Researcher: The target is a stress-response A/B barrel domain-containing protein from Vibrio ishigakensis.

Target sequence: MTIQHYVLFKLNDSVPSDEVARGMLPFVAKLSGIPGVLSATFSQNGFQRDGNFDLMLQVSLQDKSALETYIAHPIHKRFSAQIQPFIETKVKFDRVMG

Starting antibody Fv, numbered sequentially along each chain: VH: EVQLEQSGAELMKPGASVKISCKATGYTFTNGLNEWIKQRPGHSLEWIGEILMEDGDAYYNEKVKGKVTFTADASSNTAYMQLSSLTSEDSAVYYCARKLLFILYWGQGTTLTVSS VL: DIELTQSPATLSVTPGDSVSLSCRASQSVEEFLHWYQQKSHESPRLLIKYADTLDSGIPSRFSGSGSGTDFTLSINSVETEDFGVYFCQQIKSMPATFGGGTKLDIK

In silico complex, binder last:
């Protein structure tokens, strides 16, 4: 059972969101190298609408064990450490795929 | 303003060990990446590796495996690099740098001289 | 490791000249390439990030271009404070390798 792991980020005002997105690209590119990661996509919000967040990370994972490996992995820790100072709020959603 | 202050120059003999420090001041982030870069006289910059300040997770360039050890004290915002079994090939200026996205803050460098 | 080859190794110019410095990667690094300036006895200074974006406070006479494997740093009308060594760095793959440098000398 594959897992779709979503993280949406609402950023603070310290750096424009397009600059954060660009600066995170090298860290995102390495996420697909983590064992059990099938794909990783990092997206900017497309529209100015009330309630929308700024950035989204979508990671497809082979199974729940792969999710546990991903969370603890040094590559994921580096991604997290780099974006953390810019986060106002983040929310997560895990979808189990049949 | 972010500033990185490195420990002073070292004169060492072959076979010894040395520990270089890098303290960051002027910002509140404790979970950044601290990078180490080597520059031998007349040579280019060589990336040695990095450490996450928050939990001490280190990644080393394969070329320096067994030569260097990184540690971090997040409470004092100080990173350390220890070089062991020194040889003349270790004589260089060593820079620390702190990376936040694509912004890189550099220390002033620490000159290490290894001679008999 | 991704190798970066910089050319020329040394470039001698008169202030006011315009110059271009080359950096060539052994495989595609996309746009993940930075340019640094290093003056004698100083730490490197970031000039250009992501191939084409000036870092804050860098004079507009500096510009960067390229993607993939071929990159260029250009200085329009060199000033006396521009003399020094210029390095490219790829940040696509670990280890983050540097080029050998181009020394910009006064003629």

Modeller: All structures and binding effects here are computed estimates, with no experiment yet to check them.

Researcher: What happens with heavy-chain L52R and L101V?

Modeller: Predicted affinity falls sharply. Heavy-chain L52 lies against target K77 and R78, where arginine would add like charge. L101, in CDR-H3, nestles among target V20, G23, M24 and F86, which valine may be too short to reach. These are inferences, since the mutant has no reliable pose.

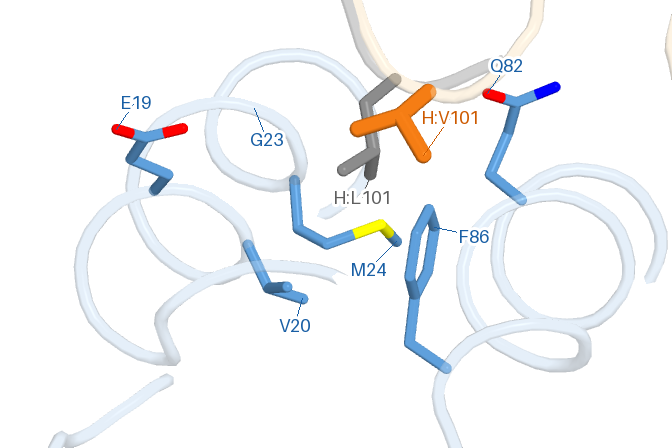
Heavy-chain L101V overlaid on the earlier pose near target V20, M24 and F86, with the old side chain gray, the new orange and the target blue. The close-ups each come from a single predicted structure, whose polar contacts are dashed; some don't hold up in repeat predictions, and the text doesn't count them.

Researcher: And heavy-chain E50R with L100W?

Modeller: They are predicted to weaken binding greatly, leaving the pose uncertain. Heavy-chain E50 forms a salt bridge with target R78, which arginine would probably repel. Tryptophan may also crowd the spot where L100 meets target F86.

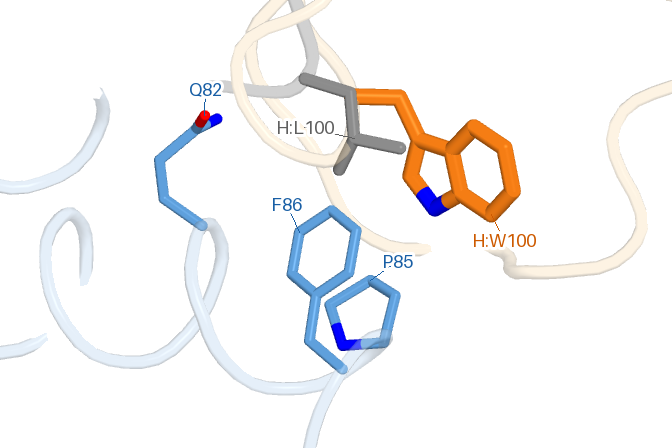
Heavy-chain L100W overlaid on the earlier pose beside target Q82, P85 and F86.

Researcher: What about heavy-chain L33F and light-chain D52N?

Modeller: That mutant comes out far behind in the prediction. Heavy-chain L33 fits against target F27 and Q82, perhaps without room for a ring, and asparagine lacks the charge that pairs light-chain D52 with target R22. No dependable pose emerges to check either idea.

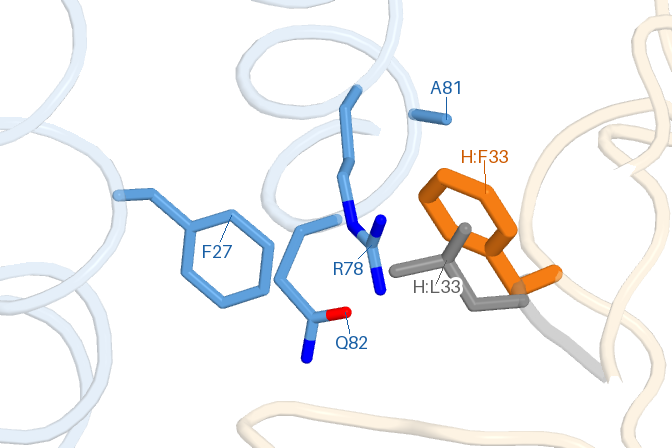
Heavy-chain L33F near target F27, R78, A81 and Q82.

Researcher: Suppose we combine heavy-chain L52Q and light-chain Y50D.

Modeller: The pair is predicted to destabilize the complex severely, and its placement is unresolved. Light-chain Y50 covers target R22, G23 and P26 and makes a backbone hydrogen bond with R22. Losing that ring, along with the leucine against target K77 and R78, plausibly costs nonpolar packing.

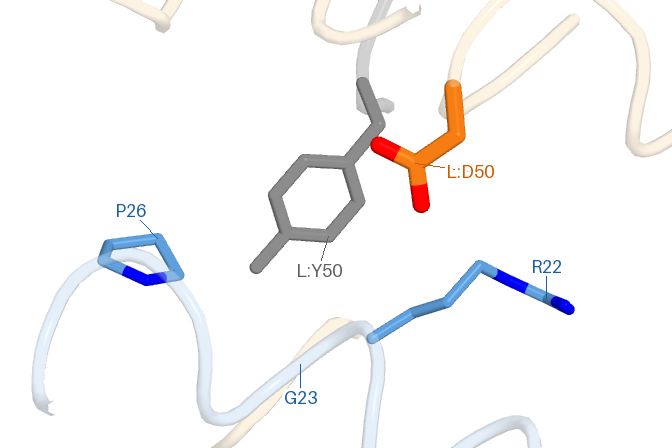
Light-chain Y50D beside target R22, G23 and P26.

Researcher: How do heavy-chain L101Y and light-chain T53K fare?

Modeller: Predicted affinity falls, so the starting design remains the template, our running best. Tyrosine may overfill the leucine's niche, while lysine replaces a hydrogen bond to target R22 with a nearby positive charge. Without a trustworthy pose, both explanations are tentative.

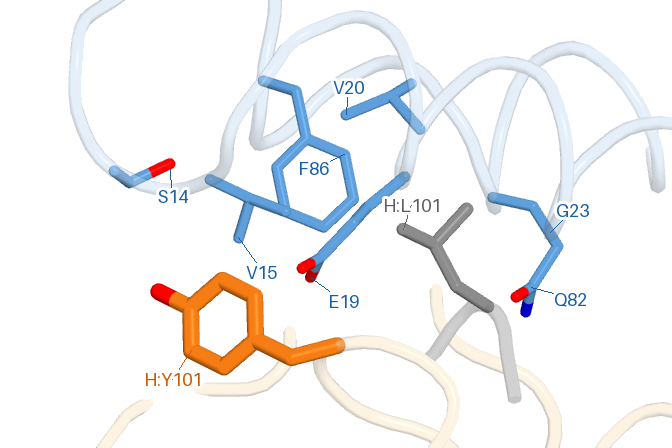
Heavy-chain L101Y overlaid on the earlier pose near target V20, G23 and F86.

Researcher: What do heavy-chain F102L and light-chain D55E do?

Modeller: They are predicted to strengthen binding, and both enter the template. Heavy-chain F102 contacts only target G23, whereas leucine also reaches P26 and F27, suggesting a better fit along that helix, although heavy-chain N31 loses its hydrogen bond to target Q84. Light-chain position 55 has no lasting contact either way, but its contribution cannot be separated.

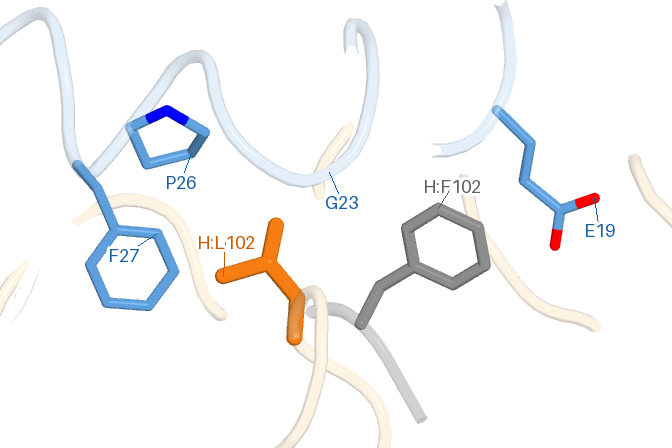
Heavy-chain F102L beside target G23, P26 and F27.

Researcher: And heavy-chain L100H with light-chain T53M?

Modeller: This mutant comes out behind in the prediction. The more polar histidine only grazes target Q82, P85 and F86, where leucine sits firmly against F86. Methionine trades the hydrogen bond to target R22 for packing against E19 and R22. Either change could be responsible.

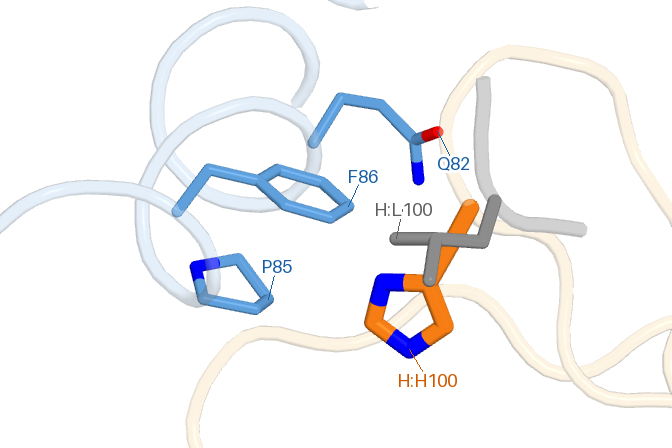
Heavy-chain L100H near target Q82, P85 and F86.

Researcher: What about heavy-chain A58Y and K99A with light-chain Y50S and T53D?

Modeller: Predicted affinity falls steeply. Light-chain D53 gains a salt bridge to target R22, but S50 loses tyrosine's packing there. Heavy-chain A99 keeps the backbone hydrogen bond to target Q82, and position 58 still just brushes R78. Heavy-chain L102 also slips off target F27, so lost packing may outweigh the added charge pairing.

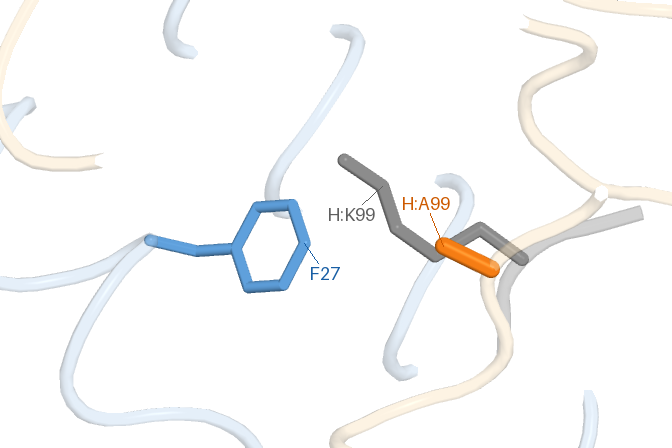
Heavy-chain K99A near target F27.

Researcher: How about heavy-chain M53T and D57S with light-chain K92L?

Modeller: They come out ahead in the prediction and join the template. Heavy-chain S57 replaces a salt bridge to target R78 with a hydrogen bond, while heavy-chain L52 and Y59 gain packing against that arginine. Light-chain L92 rests on target P26, which lysine hardly reaches, and heavy-chain T53 makes no persistent contact. Better nonpolar coverage may explain the gain, though heavy-chain L102 leaves target G23.

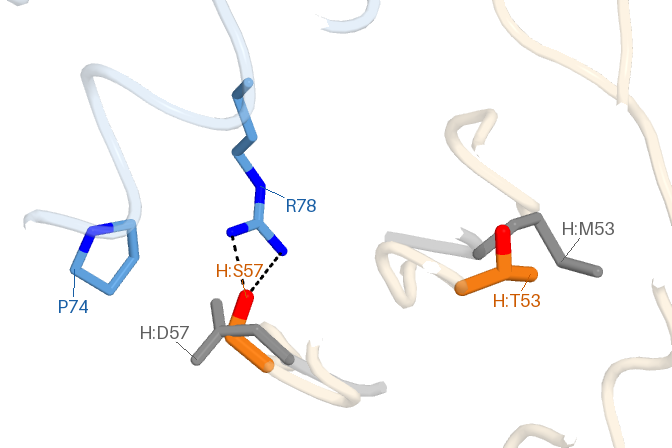
Heavy-chain D57S and M53T, with target P74 and R78.

Researcher: What comes of heavy-chain T28D, F29L and N34I?

Modeller: Predicted affinity holds about level, and the template stays. None of these CDR-H1 positions steadily contacts the target before or after, though neighboring L33 loses its packing with target F27.

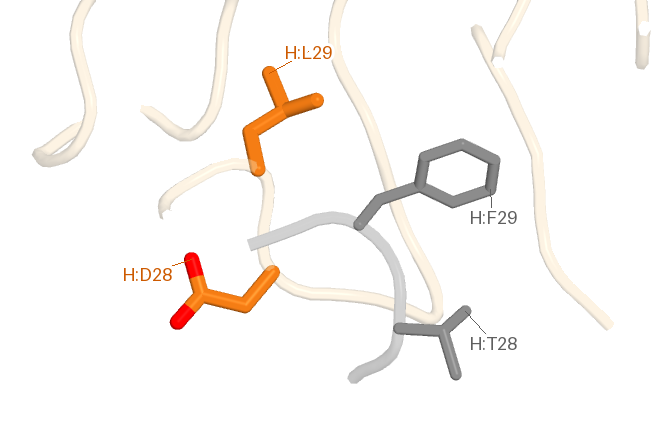
Heavy-chain F29L and T28D, with the old binder overlaid on the new pose and no target residue close enough to draw.

Researcher: And light-chain T53K with M94T?

Modeller: The mutant comes out roughly even in the prediction and is not kept. Threonine's hydroxyl at position 94 allows a hydrogen bond to target K30, while position 53 only skims R22 either way. Heavy-chain L102 regains target G23, but heavy-chain L33 loses Q82 and light-chain L92 loses P26, so the changes may cancel.

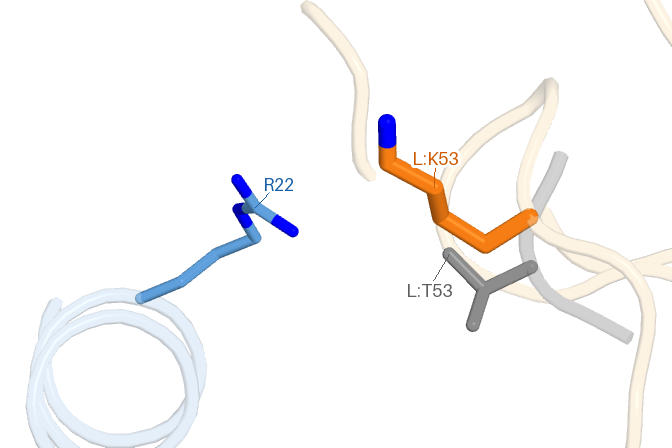
Light-chain T53K beside target R22.

Researcher: What if light-chain T53K and M94T come with heavy-chain G32I and N34I?

Modeller: That combination is predicted to stabilize the complex and becomes the template. The same contacts are gained and lost, and light-chain K53 now sits close to the like-charged target R22. Since the light-chain pair alone is neutral, the added isoleucines appear to matter. Neither holds a target contact, so the interface doesn't explain why; they might support the shape of CDR-H1.

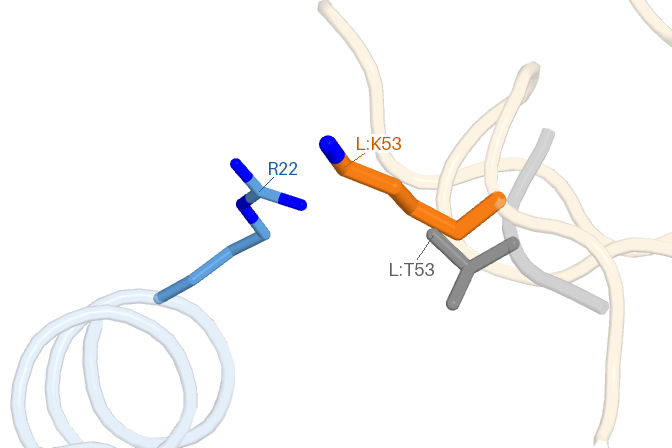
Light-chain T53K with target R22.

Researcher: What do heavy-chain S57D and L104N with light-chain I91V give?

Modeller: They are predicted to weaken binding. Aspartate restores the salt bridge to target R78, but heavy-chain L33 and Y59 lose their packing there, and L33 also leaves F27. Heavy-chain position 104 remains without steady contact, and light-chain position 91 stays marginal at target P26. Enclosing R78 may matter more than offering it another charge.

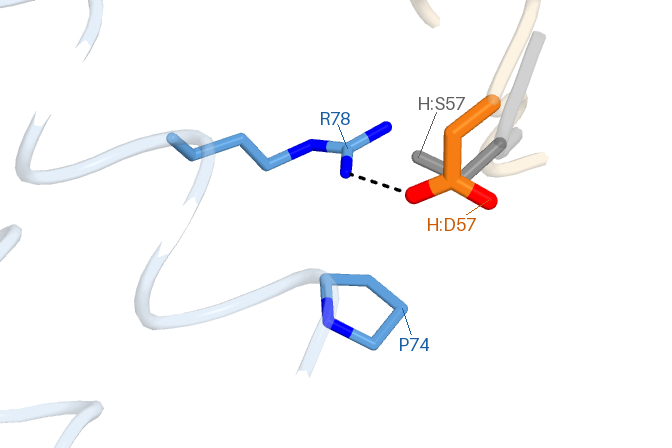
Heavy-chain S57D beside target P74 and R78.

Researcher: And heavy-chain S57Y, Y59S, L100I and L102F together?

Modeller: Predicted affinity falls a long way. Y57 lacks serine's side-chain hydrogen bond to target R78, and S59 no longer lies against that arginine. I100 keeps target F86 but loses Q82, while F102 keeps P26 and F27 but loses G23. Heavy-chain D55 switches its salt bridge from target K77 to R78, and the blame cannot be assigned to any one mutation.

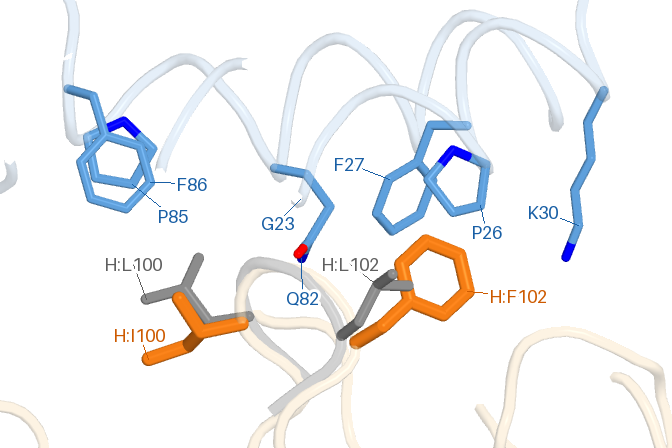
Heavy-chain L102F and L100I near target G23, P26, F27, Q82 and F86.

Researcher: What about heavy-chain L33V with L100I?

Modeller: The mutant comes out behind in the prediction. The shorter valine gives up leucine's packing against target F27 and R78 for glancing contacts, and I100 again loses target Q82. Both new side chains branch nearer the backbone, which may suit these spots less well.

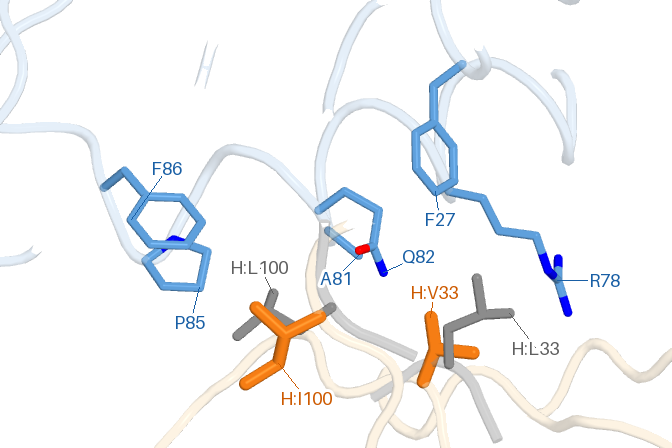
Heavy-chain L100I and L33V near target F27, R78, Q82 and F86.

Researcher: How do heavy-chain K99L and light-chain A96L fare?

Modeller: Predicted affinity rises, and both are kept. Heavy-chain L99 preserves lysine's packing with target F27 and its backbone hydrogen bond to Q82, while light-chain position 96 has no stable target contact either way. The contacts don't explain the gain, though removing a charge beside F27 or filling space within the antibody might help.

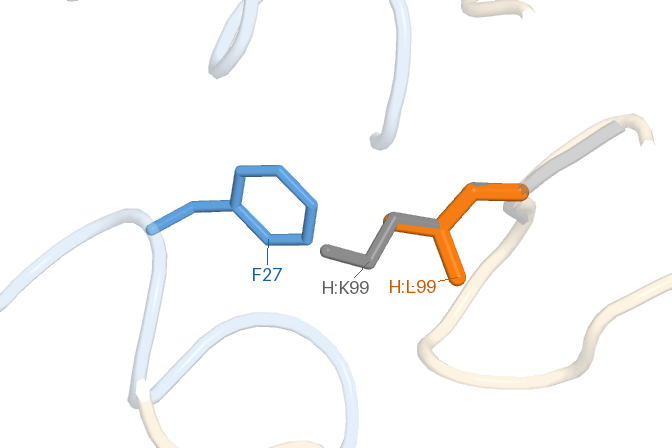
Heavy-chain K99L beside target F27.

Researcher: Which design is best overall?

Modeller: This latest template, which comes out far ahead of the start in the prediction, with a confidently modelled interface. It carries heavy-chain G32I, N34I, M53T, D57S, K99L and F102L, plus light-chain T53K, D55E, K92L, M94T and A96L.

Final sequence: VH: EVQLEQSGAELMKPGASVKISCKATGYTFTNILIEWIKQRPGHSLEWIGEILTEDGSAYYNEKVKGKVTFTADASSNTAYMQLSSLTSEDSAVYYCARLLLLILYWGQGTTLTVSS VL: DIELTQSPATLSVTPGDSVSLSCRASQSVEEFLHWYQQKSHESPRLLIKYADKLESGIPSRFSGSGSGTDFTLSINSVETEDFGVYFCQQILSTPLTFGGGTKLDIK

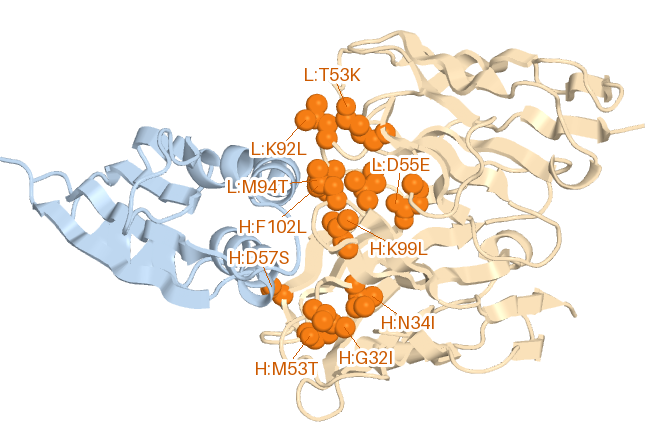
The final complex, with the target pale blue, the binder pale orange and side chains that differ from the start as orange spheres.

Researcher: What does this target want from a binder?

Modeller: The predictions favor leucines at heavy-chain 99 to 102, covering target V20, G23, M24, P26, F27 and F86, with backbone hydrogen bonds to Q82. Around target K77 and R78, they favor packing from heavy-chain L33, L52 and Y59, acids at 50 and 55, and a small hydrogen-bonding serine at 57. Light-chain F32 and Y50 supply aromatic contact with target L25, P26 and R22, while light-chain E31 pairs with R22.

They disfavor positive charges facing R78, replacing the leucines at heavy-chain 33, 52, 100 and 101, and trading packing for an extra salt bridge. Because mutations come in groups, these preferences for individual positions remain inferences.